# Recognizing a helix and its neighboring loops on an M15A peptidase domain

A site that mixes hydrophobic side chains with charges, hydroxyls and exposed backbone poses a double problem: a binder must cover the nonpolar surface while compensating polar groups for the water they lose. Here the target is a peptidase M15A C-terminal domain-containing protein from an Ignavibacteriales bacterium, and its partner is a 92-residue minibinder. All structures and binding changes described are computational predictions, not observations.

Target sequence: MLENLKNKLDYYKITNFTIDEITMGRIIPEQLLWNILPTIRVLQELRSKYDKPIFIESSYRSPSYNKLVKGKKKSLHLDFNAFDFTVKDKEDLTSLFLQLDIWDKEYHFQFLPKAGSMGIGFYENRFIHLDTRATLKRISPARW

Starting binder: MTEVEKKAKELVDEAFKIKDQDELARKFLRTLDSLDINGEKEVAKLFIKKFLSRIAKLLLGSEIGFRTKDGVVFRFIDNGDPDNVEFKIERN

Here is the predicted structure of the unmutated complex.
Amino acid sequence: MLENLKNKLDYYKITNFTIDEITMGRIIPEQLLWNILPTIRVLQELRSKYDKPIFIESSYRSPSYNKLVKGKKKSLHLDFNAFDFTVKDKEDLTSLFLQLDIWDKEYHFQFLPKAGSMGIGFYENRFIHLDTRATLKRISPARW
Amino acid sequence: MTEVEKKAKELVDEAFKIKDQDELARKFLRTLDSLDINGEKEVAKLFIKKFLSRIAKLLLGSEIGFRTKDGVVFRFIDNGDPDNVEFKIERN
């Protein structure tokens, strides 16, 4: 139920991303709705430090859609735990990737299960993939 | 016609009442979301096939794509085989 998700976003002070931006208008299985919370908490802190707009370009993928686009069978987008995001000035993506990696290694986000809880993919001049896969007990960390 | 074929056809026909390309793309994605939630994988497979076939016929021998306001690009590549149309989704 999206209203419950909205209440959680308000509680964690997610101020720079709306429900519509986070869901991208997709119909998401109800049992997956909470999976995005640790990831959006990370992204919100990155947004606050960066202090410029961050644009979510992918979030939930249904199994049929993931197969159609040749996504990984165990993609964290299938679990509503991942964002692909970008920024206007694409050269900034390198520093954002490094910041996320540093935070993960130093266990900056203690609401995550451990140091090294995140999957982070760097697509130079295009976007960054971010997930908090350890919250779903996936092998972590992951980088690509 | 089977129940699966009938439902897939109905979903494609309903989607193509939408004229705006962004809305059509969103309808495509939301339809797949709903079918997957309901466990209707065979309907989803046939819906994809029929939907992409309809788009390929509209392209009439050229590469056509459209960009959503969110920067997602749907690109159809017609290599001259209507049974083997490539569908590419990319960002930027």

At the outset, the binder's second helix lies against the target's G25–P29 loop and the short helix bearing Y65, L68 and V69. Each trial mutates the parent sequence, meaning the best design so far, and is judged against it.

## The second helix and third strand

In trial 1, L32M with D36Y greatly weakens predicted binding. In the parent sequence, L32 rests on target Y65, while D36 hydrogen-bonds to target S62 and S64, including the S64 backbone. A small carboxylate suits the start of a helix, and tyrosine is probably a poor substitute, but the variant cannot be placed reliably.

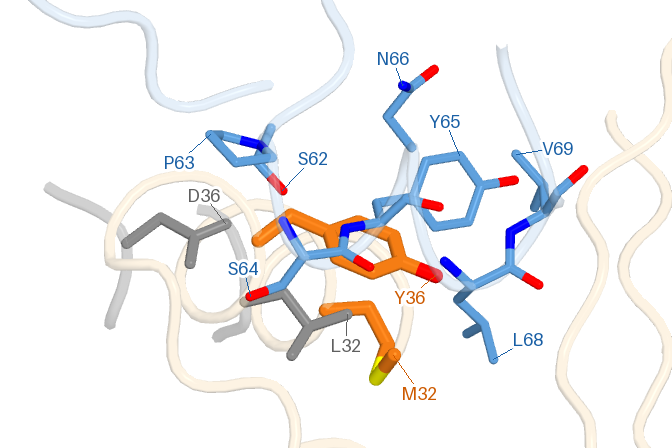
D36Y and L32M overlaid on the parent pose near target S62, S64 and Y65, with old side chains gray, new ones orange and target residues blue. Only one of the repeated predictions is pictured each time, with dashes for its possible hydrogen bonds; the description keeps to bonds found in a majority of the models.

Relative to the parent sequence, I89V with R91H makes a much poorer predicted binder in trial 2. Valine keeps isoleucine's contact with target V69. R91 only grazes target S58 and R126, whereas histidine hydrogen-bonds to the target's V69 backbone. These contacts do not explain the loss.

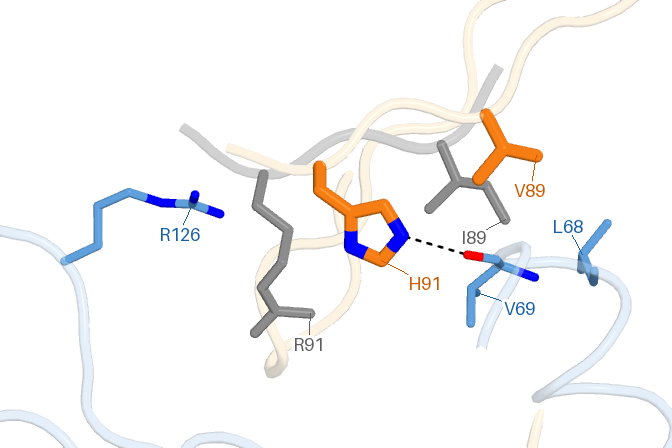
R91H and I89V near target L68, V69 and R126, with the parent overlaid on the new pose.

If we introduce L32E and R91W in trial 3, the prediction is far looser binding. No dependable pose emerges. Glutamate puts a charge where leucine covered target Y65, a plausible desolvation cost, though the bulky tryptophan may also contribute.

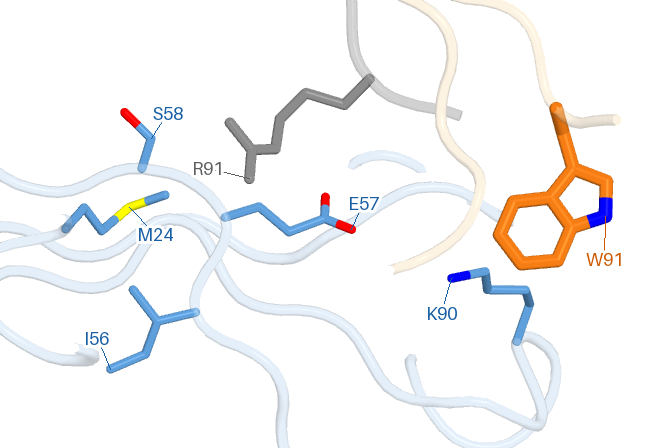
R91W overlaid on the parent pose near target M24, E57 and S58.

Trial 4's L29N and D36V sharply weaken computed binding. L29 lies against target R26 and Y65, whose hydrocarbon surfaces should suit leucine better than a polar amide. Valine, meanwhile, cannot make the side-chain hydrogen bonds of binder D36. With the new pose uncertain, either could be responsible.

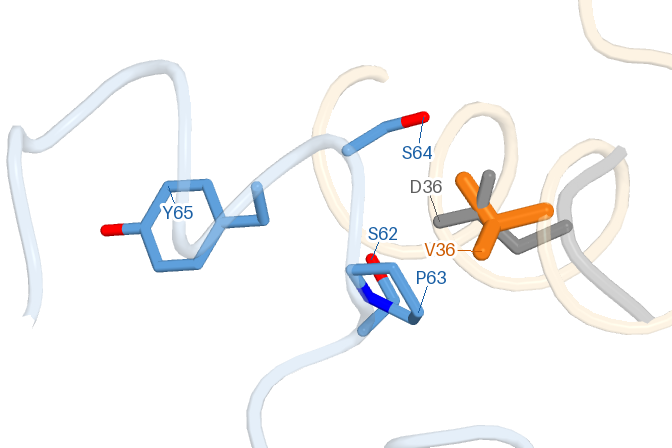
D36V overlaid on the parent pose beside target S62, P63, S64 and Y65.

In trial 5, D33W with F87Y yields a far poorer predicted binder. D33 forms a salt bridge with target R26 and hydrogen-bonds to the target's I27 backbone, while F87 has no persistent contact. The variant has no reliable placement, but losing the carboxylate is the likelier cause.

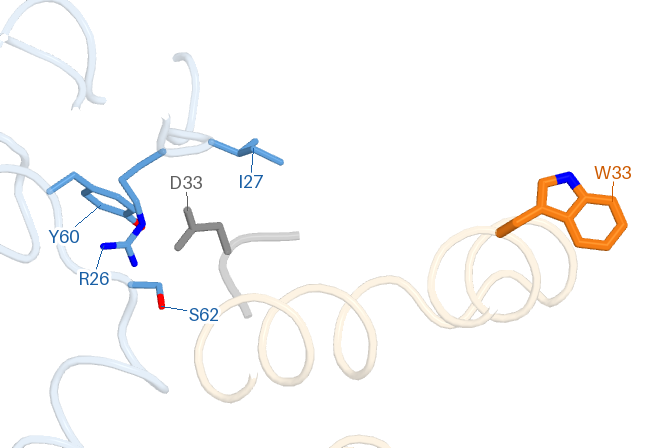
D33W overlaid on the parent pose near target R26, I27, Y60 and S62.

## The third helix and the contact face

With R54E and I55V, trial 6 gives tighter predicted binding. Neither third-helix position holds a lasting target contact before or after. The reversed charge or smaller side chain might act through the binder's own fold, but the contacts offer no explanation. Both mutations enter the parent sequence.

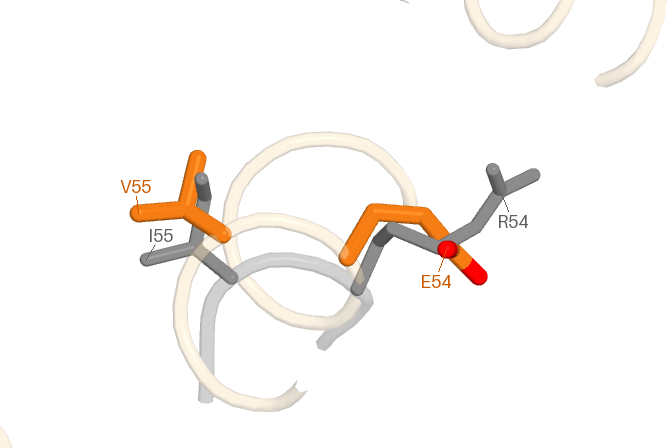
R54E and I55V, with no target residue near enough to draw.

D36N with I89D greatly weakens modelled binding in trial 7. Asparagine keeps the shape of D36 but removes its charge beside target S62 and S64. Aspartate at 89 brings a charge to the nonpolar target V69. Either mismatch could explain why no trustworthy pose is found.

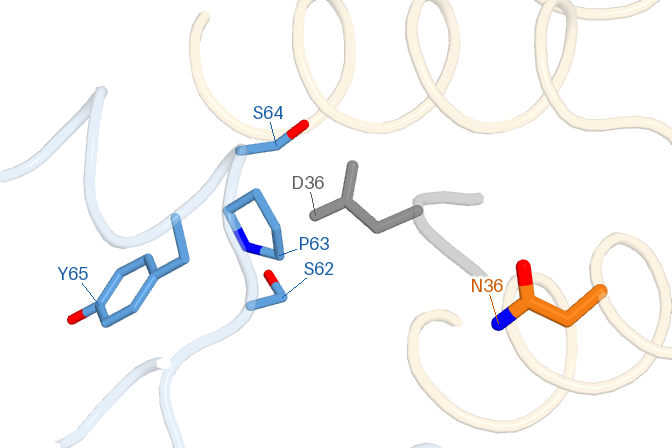
D36N overlaid on the parent pose beside target S62, P63 and S64.

Compared with the parent sequence, L29M and R30M make a much poorer predicted binder in trial 8. M29 still touches target R26 and Y65, and M30 still touches target I27. However, methionine cannot donate arginine's hydrogen bond to the target's G25 backbone, suggesting that packing alone is insufficient here.

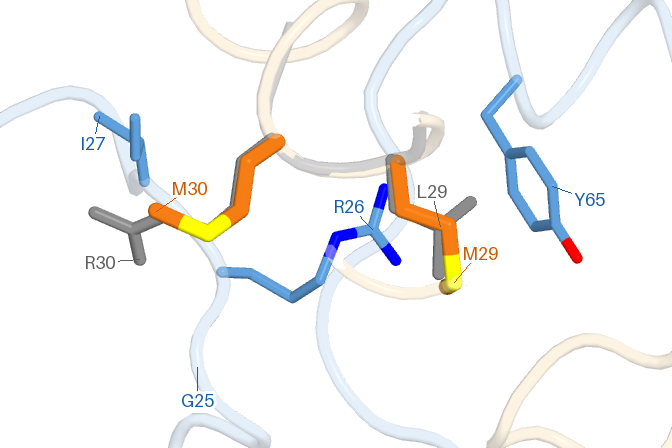
L29M and R30M beside target G25, R26, I27 and Y65.

If we introduce L32R and D36Y in trial 9, computed binding is far looser. The pose is unresolved. As in trial 1, both the leucine on target Y65 and the carboxylate at the target's serines are replaced, so their contributions remain entangled.

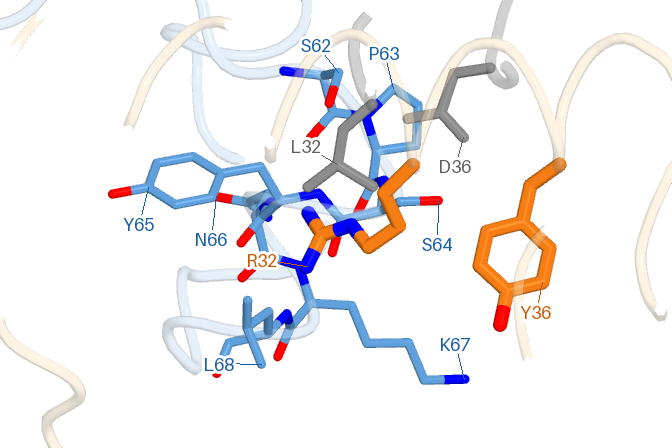
D36Y and L32R overlaid on the parent pose near target S62, S64, Y65 and L68.

In trial 10, R30K with I89Q weakens predicted binding. Lysine retains the positive charge and the contact with target I27, yet loses the bond to target G25, so arginine's geometry may matter. Q89 touches target K70 as well as V69. Elsewhere, binder D33 gains a hydrogen bond to target S62, and binder F28 loses contact with target Y65.

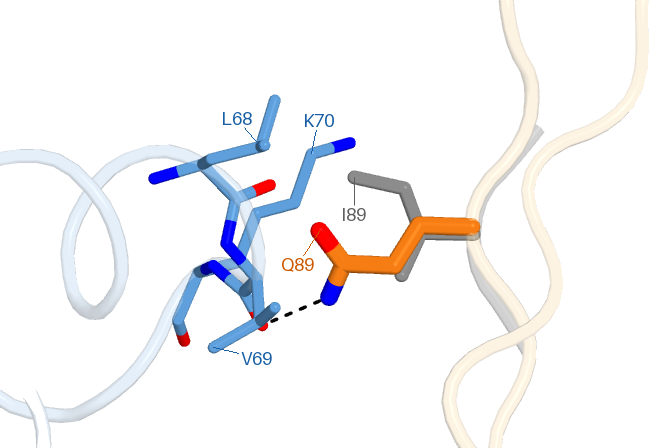
I89Q beside target L68, V69 and K70.

Trial 11's I37L and R91E make a far poorer binder in the prediction. L37 keeps contact with target P29 but loses I27. E91 gains hydrogen bonds to target S58 and Y65 and a salt bridge with target R61, but also approaches the target's negative D84. Binder D33 and F28 change as in trial 10. Repulsion and lost packing may outweigh the new polar bonds.

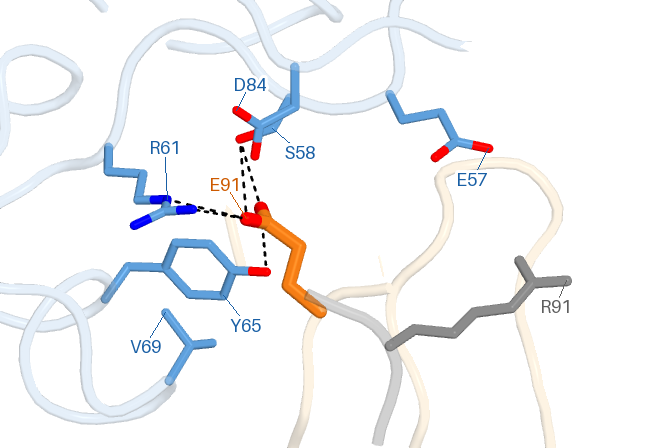
R91E near target S58, R61, Y65 and D84, with the parent overlaid on the new pose.

## The loop between the first two strands

With S34R and D70S in trial 12, we can expect much looser binding. S34 only brushes target I27, whereas D70, in the binder's loop, lies against target S58 and Y65 and hydrogen-bonds to the latter. Serine may be too short for that bond, or arginine may crowd the interface; the pose is too uncertain to tell.

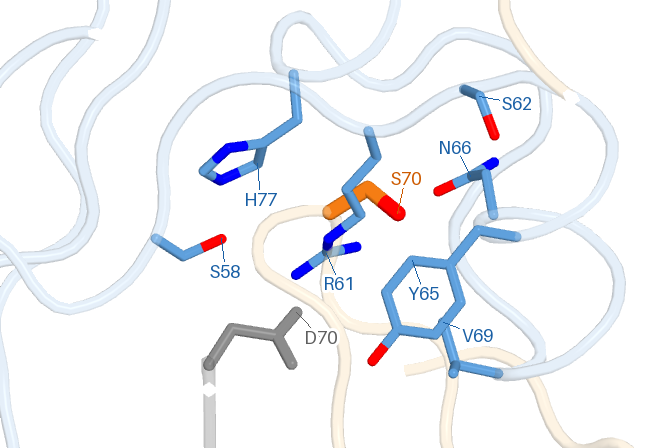
D70S overlaid on the parent pose near target S58, R61 and Y65.

L29I with D70A severely weakens predicted binding in trial 13. Again the binder finds no reliable placement. Alanine's side chain cannot hydrogen-bond to target Y65, and isoleucine's branching may disturb the fit against target R26 and Y65. The last two trials implicate binder D70 without isolating it.

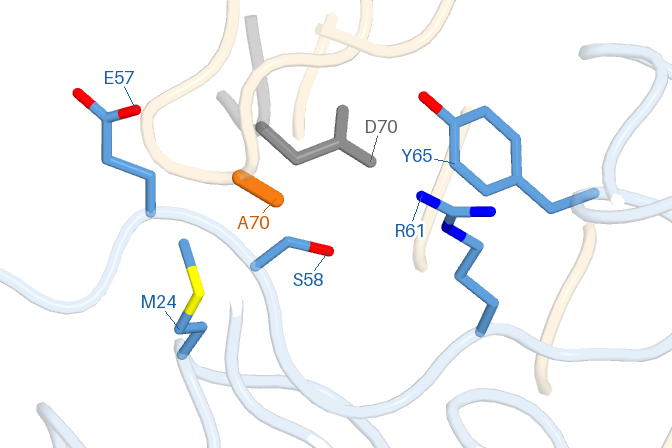
D70A overlaid on the parent pose near target E57, S58, R61 and Y65.

## Around the target's L68 and V69

Relative to the parent sequence, V73T with I89V makes a better predicted binder in trial 14. Position 73 has no sustained target contact in either form, V89 stays on target V69, and binder D70 loses contact with target S58. None of this clearly explains the gain. The return of I89V points to R91H as the liability in trial 2, although the backgrounds differ. V73T and I89V are carried forward.

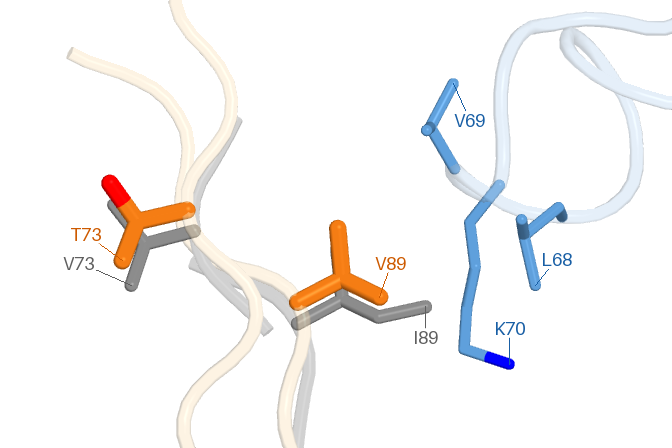
I89V and V73T, shown with target L68, V69 and K70.

If we introduce F28M and L52Q in trial 15, modelled binding becomes far looser. F28 covers target Y65 and L68, and L52 also meets L68; neither replacement stays in contact. Binder I48 loses target L68, and binder T68 loses its hydrogen bond and packing with target Y65. A hydrophobic cluster seems to loosen, despite new contacts from binder D70 to target S58 and binder F74 to target Y65.

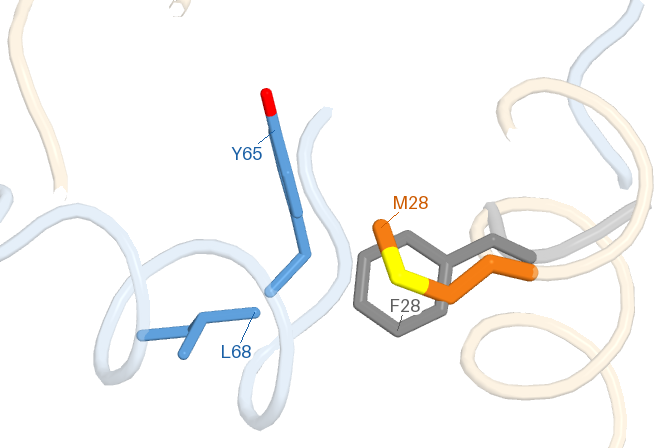
F28M beside target Y65 and L68.

In trial 16, R30E with L52M weakens predicted binding. Glutamate cannot donate arginine's hydrogen bond and only skims target G25 and I27, while M52 loses leucine's contact with target L68. Binder F74 gains target V69, but binder T68 no longer rests on target Y65. Either mutation could account for the decline.

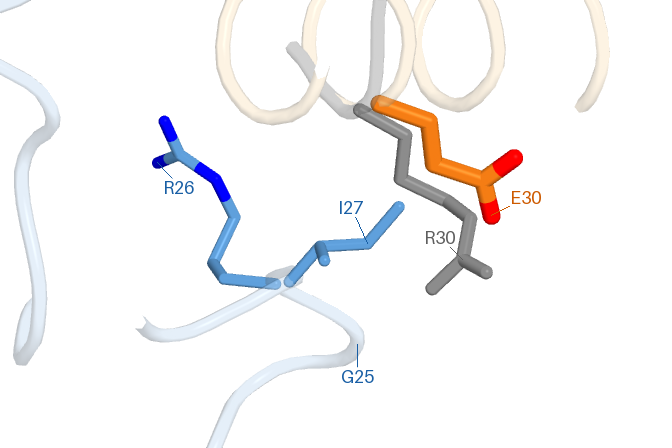
R30E beside target G25, R26 and I27.

Trial 17's K69P and F87Y make a better predicted binder than the parent sequence. Proline, like lysine, only grazes target M24 and E57, but it may stiffen the loop, where binder D70 regains contact with target S58. Y87 preserves the ring contact that F87 now makes with target L68. Neither mutation earns sole credit, though tolerance of F87Y casts further suspicion on D33W in trial 5. K69P and F87Y are kept.

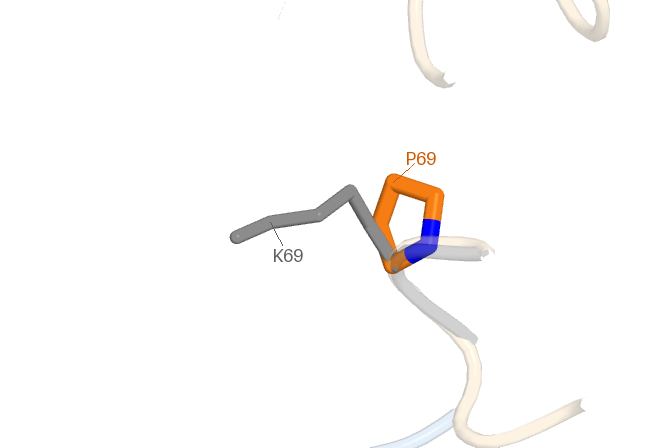
K69P, with no target residue near enough to draw.

## The assembled interface

The best design comes from trial 17. It carries R54E, I55V, K69P, V73T, F87Y and I89V, has a confidently modelled interface, and is predicted to bind far better than the start.

Final binder: MTEVEKKAKELVDEAFKIKDQDELARKFLRTLDSLDINGEKEVAKLFIKKFLSEVAKLLLGSEIGFRTPDGVTFRFIDNGDPDNVEYKVERN

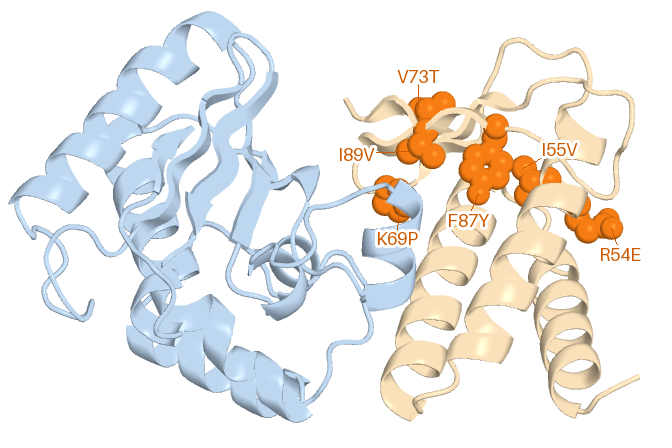
The whole final complex, with the target pale blue, the binder pale orange and side chains that differ from the start as orange spheres.

The predictions favor hydrophobic cover for the target's helix: binder F28, L29 and L32 on target Y65; binder F28, I48, F74 and Y87 on target L68; and binder V72 and V89 on target V69. Binder I37 extends this cover to target I27 and P29.

Around that patch, they favor precisely placed polar groups: arginine at binder position 30 for the target's G25 backbone, aspartate at 33 for target R26 and the I27 backbone, aspartate at 36 for target S62 and S64, and binder T68 and D70 for hydrogen bonds to target Y65.

Because the mutations come in pairs, individual preferences remain inferences. The predictions disfavor putting charge on nonpolar contacts, removing the polar anchors, and placing a carboxylate near target D84. They favor keeping the second helix's contact face intact, with conservative changes on the strands and bolder ones only where the binder has little direct contact with the target.